The starting design was a nanobody against a DUF3052 domain-containing protein from Hyphomicrobiales. Structures and changes in binding were all computed, never measured.

Target: MTTPTELLHRLQIRAGTRLWLINVPQHVAEEITAGAEVEPVSGDSYYDGALACFANPAEVETMVPRILKELPPDGLLWVAYRKGEAGKAAGLTRDRGWDVLEAGGLRPVRNVALDEEWSALRFRPKEMVKAAQGS

Starting nanobody: QVQLQESGGGLVQAGGSLRLSCAVSGITFSDYIYYWYRQAPGKQRELVAIIVSDSITTYADSAKGRFTISRDNTKNTVYLQMDNLKPEDTAVYYCNAFRALGDYWGQGTQVTVSS

Numbering runs sequentially along each chain, not by an antibody scheme. CDR2 lay across the target's Q26–T33 helix and E39–S42 loop, while CDR3 covered its W20–N23 stretch and A58–R66 helix. CDR1 touched target L21 and S42, and the framework added hydrogen bonds. This design was the first incumbent, the best so far, on which each trial was built and judged.

Trial 1 was I56L+D103N. Binder I56 packed against target A29, E30, T33 and P40, and D103 formed a salt bridge with target R66. When modeled, the pair appeared to impair binding severely. No reliable pose emerged, perhaps because leucine branches differently or because asparagine lacks the charge.

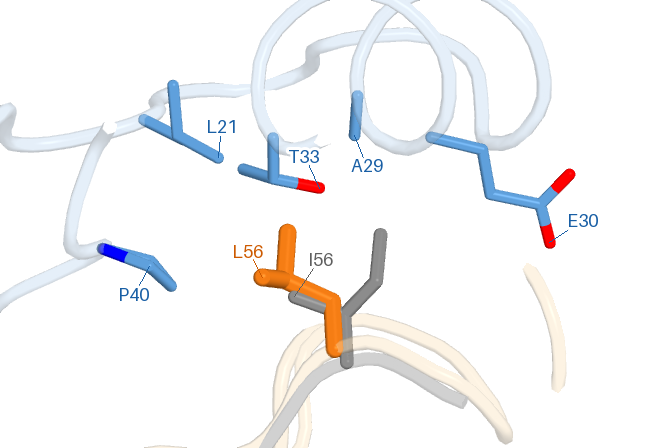
I56L overlaid on the earlier pose near target A29, E30, T33 and P40, with the old side chain gray, the new orange and target residues blue. Throughout, dashed lines are the polar contacts of just the one model drawn; the text follows the consensus of the predictions, so the two can differ.

Trial 2 was I50Y+S55I. Binder I50 rested on target V41 and S42, while S55 grazed target E30. The variant was predicted to be a poorer binder. Its placement was uncertain, but tyrosine may have been too bulky against the loop, and isoleucine offers a carboxylate little.

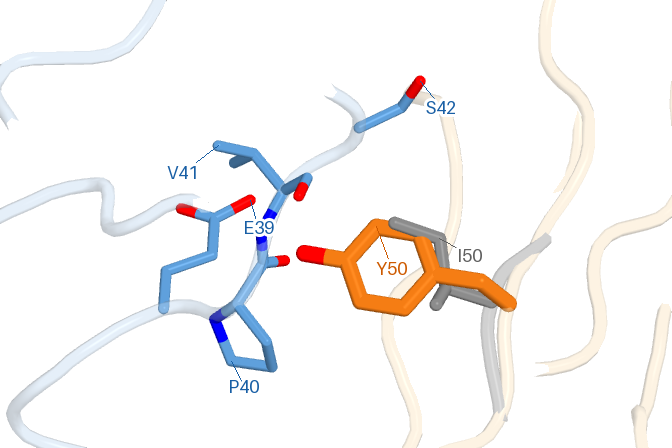
I50Y overlaid on the earlier pose beside target V41 and S42.

Trial 3 was F98Y+A100H. Binder F98 sat on target W20, I22 and M63. A100 touched target E59 and M63, and its backbone hydrogen-bonded to target N23. With these mutations, the computed interaction was badly undermined. The model found no convincing pose, possibly because both add size and polarity at a largely hydrophobic patch.

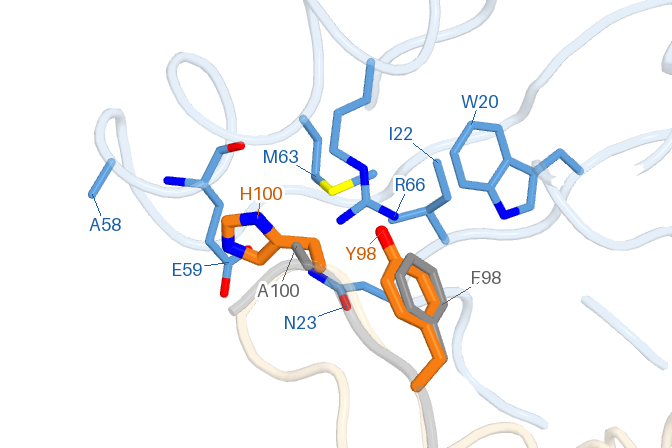
F98Y+A100H overlaid on the earlier pose among target W20, I22, N23 and M63.

Trial 4 was S55R+T58N. Binder S55 skimmed target E30, while T58 touched target E39 and hydrogen-bonded to the P40 backbone. The modeled pair appeared to enhance binding and became the incumbent. N58 kept the hydrogen bond and packed on target P40, though I50 lost target S42 and I56 lost P40. R55 hardly touched E30, so the contacts explain little, although charge attraction may have helped.

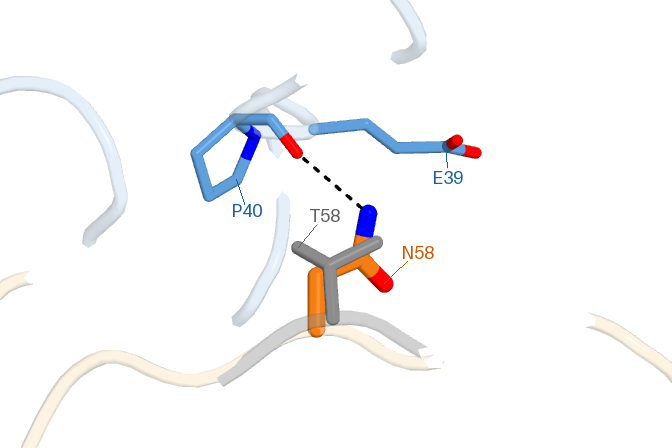
T58N beside target E39 and P40.

Trial 5 was S53T+D54E. Binder S53 touched target Q26 and by now hydrogen-bonded to E30, while D54 had no steady partner. The variant behaved as an improved binder in the prediction and was carried forward. T53 kept those contacts and also packed on E30, plausibly through its extra methyl. E54 stayed free, and framework Y37 lost its hydrogen bond to target S42. Neither mutation was tested alone.

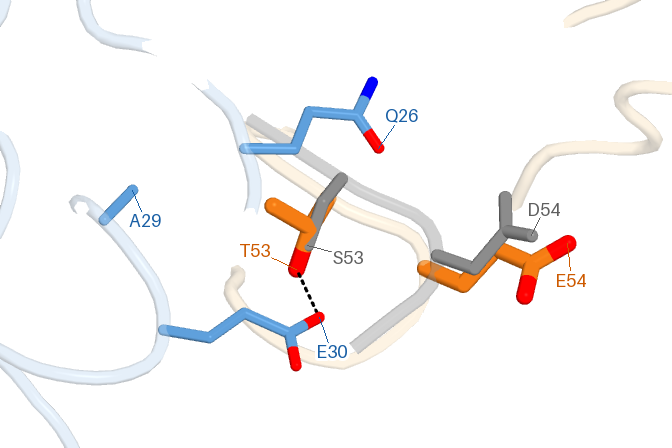
S53T+D54E near target Q26, A29 and E30.

Trial 6 was I50P+R55F. Binder I50 lay on target V41, and R55 now formed a salt bridge with target E30. The predicted interaction was greatly weakened, leaving no dependable pose. Phenylalanine cannot pair with a charge, and proline may have distorted the nanobody's strand.

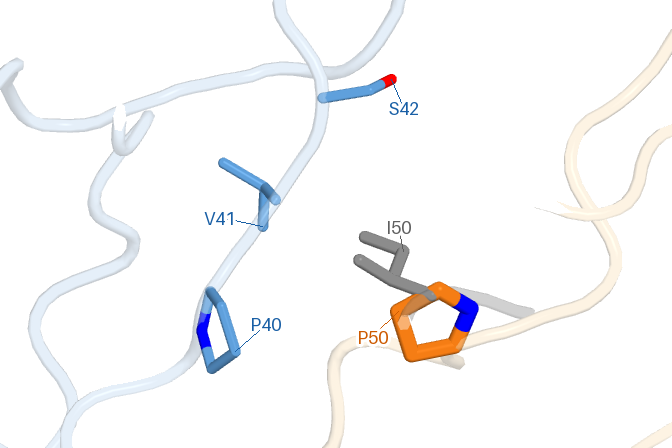
I50P overlaid on the earlier pose beside target P40, V41 and S42.

Trial 7 was V52T+F98Y+D103F. Binder V52 packed against target L21 and P40, F98 against target W20, I22, M63 and R66, and D103 now only brushed R66. In the model, the combination appeared to impair binding heavily. It could not be placed confidently. Two mutations brought hydroxyls to nonpolar contacts, where shedding water may be costly.

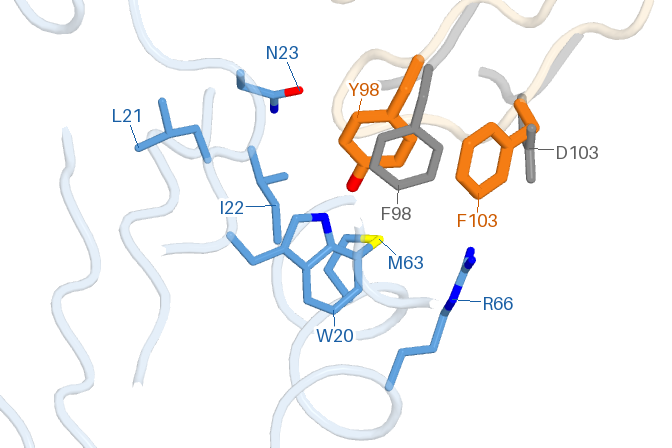
F98Y+D103F overlaid on the earlier pose near target W20, I22, M63 and R66.

Trial 8 was I50D+I56R+N58E. Binder I50 touched target V41, I56 touched target A29, E30 and T33, and N58 met target E39 and the P40 backbone. The variant was predicted to be a badly compromised binder, with no settled pose. Charges replaced two hydrophobic side chains, and E58 might have repelled target E39.

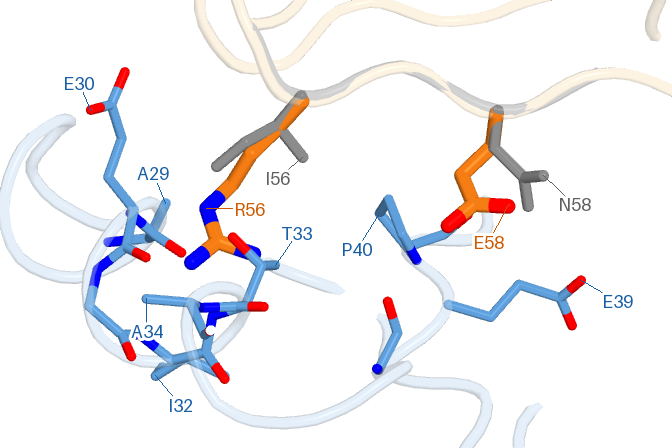
I56R+N58E overlaid on the earlier pose near target E30, T33, E39 and P40.

Trial 9 was T53G+N58T+A100G. Binder T53 engaged target Q26 and E30, N58 held target E39 and P40, and A100 met target N23, E59 and M63. These changes strongly undermined the computed interaction, and the pose was unreliable. Threonine had already served at 58, so suspicion falls on the glycines, which remove packing and loosen loops.

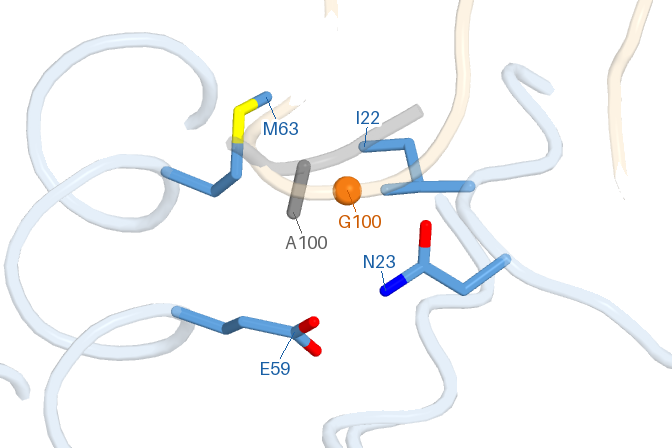
A100G overlaid on the earlier pose among target N23, E59 and M63.

Trial 10 was S30Y+I56V+N58T. Binder S30 hydrogen-bonded through its backbone to target Q26, I56 lay on target A29, E30 and T33, and N58 still met target E39 and P40. The modeled trio appeared to strengthen binding and became the incumbent. Y30 added packing and another hydrogen bond to Q26, V56 kept E30 and T33, and T58 preserved its predecessor's contacts. Binder Y37 and I50 regained target S42, while R99 lost a salt bridge to target E59. The fuller grip on Q26 is a plausible cause, though it was not isolated.

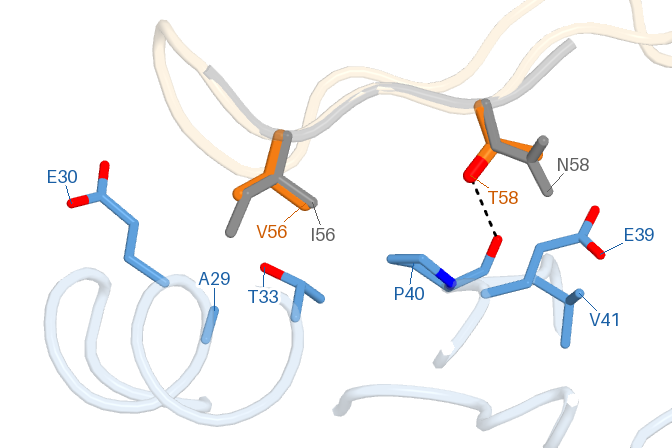
I56V+N58T near target E30, T33, E39 and P40.

Trial 11 was Y30W+R55I+L101H. Binder Y30 gripped target Q26, R55 paired with target E30, and L101 rested on target E59 and T62. The variant behaved as a far poorer binder in the prediction. No trustworthy pose remained, perhaps because it gave up a hydroxyl, a salt bridge and an aliphatic contact together.

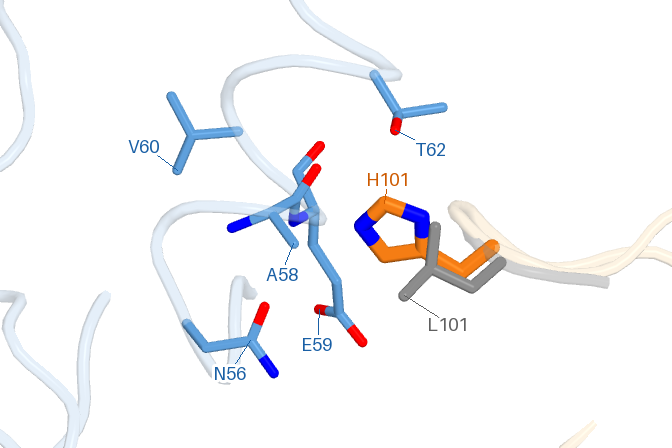
L101H overlaid on the earlier pose beside target E59 and T62.

Trial 12 was A100F+L101R. Binder A100 sat against target N23, E59 and M63, with L101 on target E59 and T62. The expected interaction was deeply undermined, and no clear pose emerged. Phenylalanine may not fit alanine's space, and any attraction between arginine and E59 was evidently insufficient.

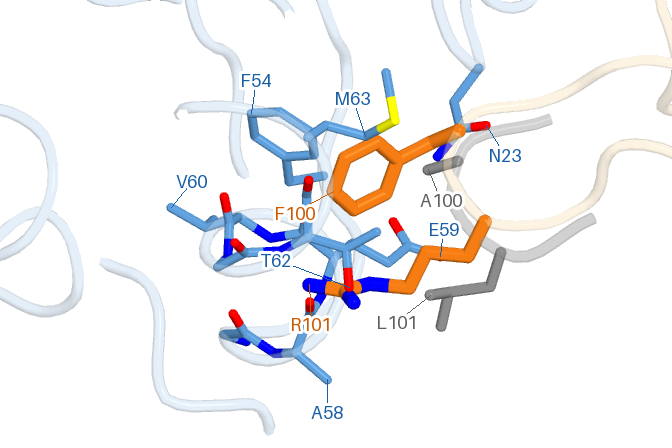
A100F+L101R overlaid on the earlier pose near target N23, E59, T62 and M63.

Trial 13 was R55Y+D103Y. Binder R55 bridged to target E30, and D103 grazed target R66. When modeled, the pair appeared to impair binding sharply. Y103 hydrogen-bonded to the backbone of target P65 and packed on L68 and K69, but Y55 had no steady partner. New contacts need not mean improvement: here they may have failed to offset the lost salt bridge.

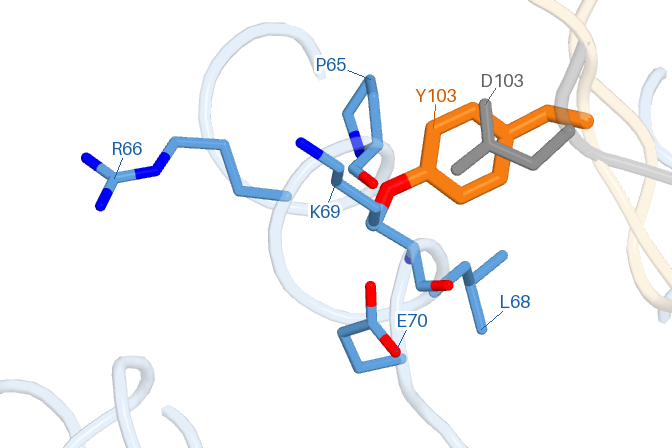
D103Y near target P65, L68 and K69, with the old binder overlaid on the new pose.

Trial 14 was V56D+F98G. Binder V56 touched target E30 and T33, and F98 covered target W20, I22 and M63. The variant was predicted to be a much weaker binder, without a credible pose. Aspartate would put negative charge beside E30, while glycine would leave the hydrophobic patch uncovered.

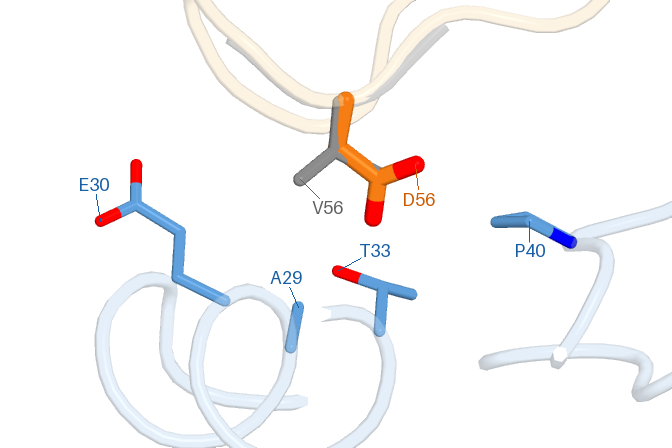
V56D overlaid on the earlier pose beside target E30 and T33.

Trial 15 was Y30T+V52T. Binder Y30 held target Q26, and V52 lay against target L21 and P40. Together, the mutations severely undermined the computed interaction and left the pose in doubt. Threonine probably lacks tyrosine's reach at 30, and at 52 it matches valine's shape but not its hydrophobicity.

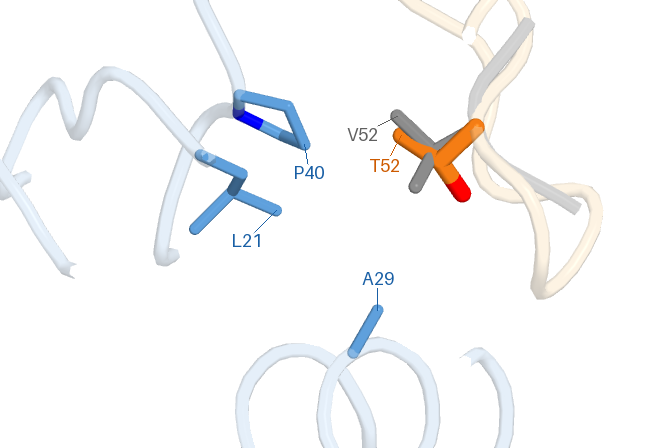
V52T overlaid on the earlier pose near target L21 and P40.

Trial 16 was Y30S+D31K+T53G. Binder Y30 and T53 both touched target Q26, T53 also bonded to target E30, and D31 had no lasting contact. The modeled set appeared to impair binding greatly, with no secure placement. Earlier incumbents had tolerated S30, but trimming both side chains may have left this helix poorly held. The part played by K31 is unclear.

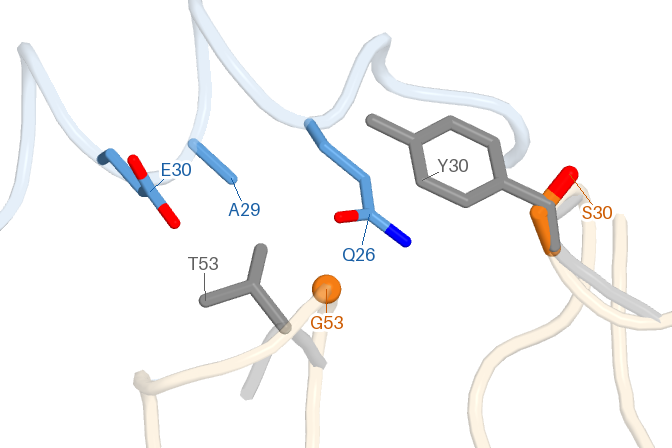
Y30S+T53G overlaid on the earlier pose near target Q26 and E30.

Trial 17 was V56A+R99Y. Binder V56 packed against target E30 and T33, and R99 against target N23. The variant behaved as a heavily compromised binder in the prediction, and its pose was uncertain. Alanine may be too short to reach the helix, and tyrosine removes a positive charge near target E59.

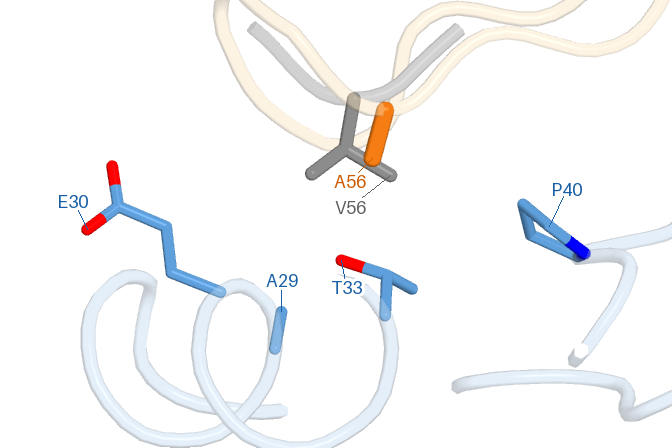
V56A near target A29, E30, T33 and P40.

The best design overall came from trial 10. It carried S30Y+S53T+D54E+S55R+I56V, with position 58 back to threonine. It had a confidently modeled interface and was predicted to bind far better than the start.

Final nanobody: QVQLQESGGGLVQAGGSLRLSCAVSGITFYDYIYYWYRQAPGKQRELVAIIVTERVTTYADSAKGRFTISRDNTKNTVYLQMDNLKPEDTAVYYCNAFRALGDYWGQGTQVTVSS

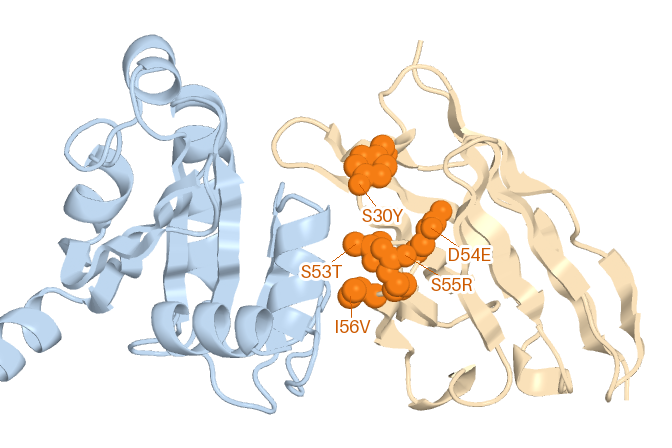
The final complex, with the target pale blue, the binder pale orange and side chains that differ from the start as orange spheres.

Because mutations always came in groups, the lessons for individual positions are inferences. Along the target's Q26–T33 helix, the predictions favor tyrosine at binder position 30 for Q26, threonine at 53 and arginine at 55 for E30, and valine or isoleucine at 56. They favor aliphatic I33, I50 and V52 against target L21, P40 and V41, with Y35 and Y37 meeting target S42 and D44. Threonine or asparagine at 58 supplies the hydrogen bond to the target's P40 backbone.

In CDR3, the predictions favor keeping F98 on target W20, I22 and M63, R99 and a small A100 at target N23, and L101 on target E59 and T62. They disfavor polar or charged replacements at the hydrophobic contacts, glycine where a side chain packs, extra bulk at 50 or 100, acids facing target E30 or E39, and hydrophobic or aromatic residues at 55.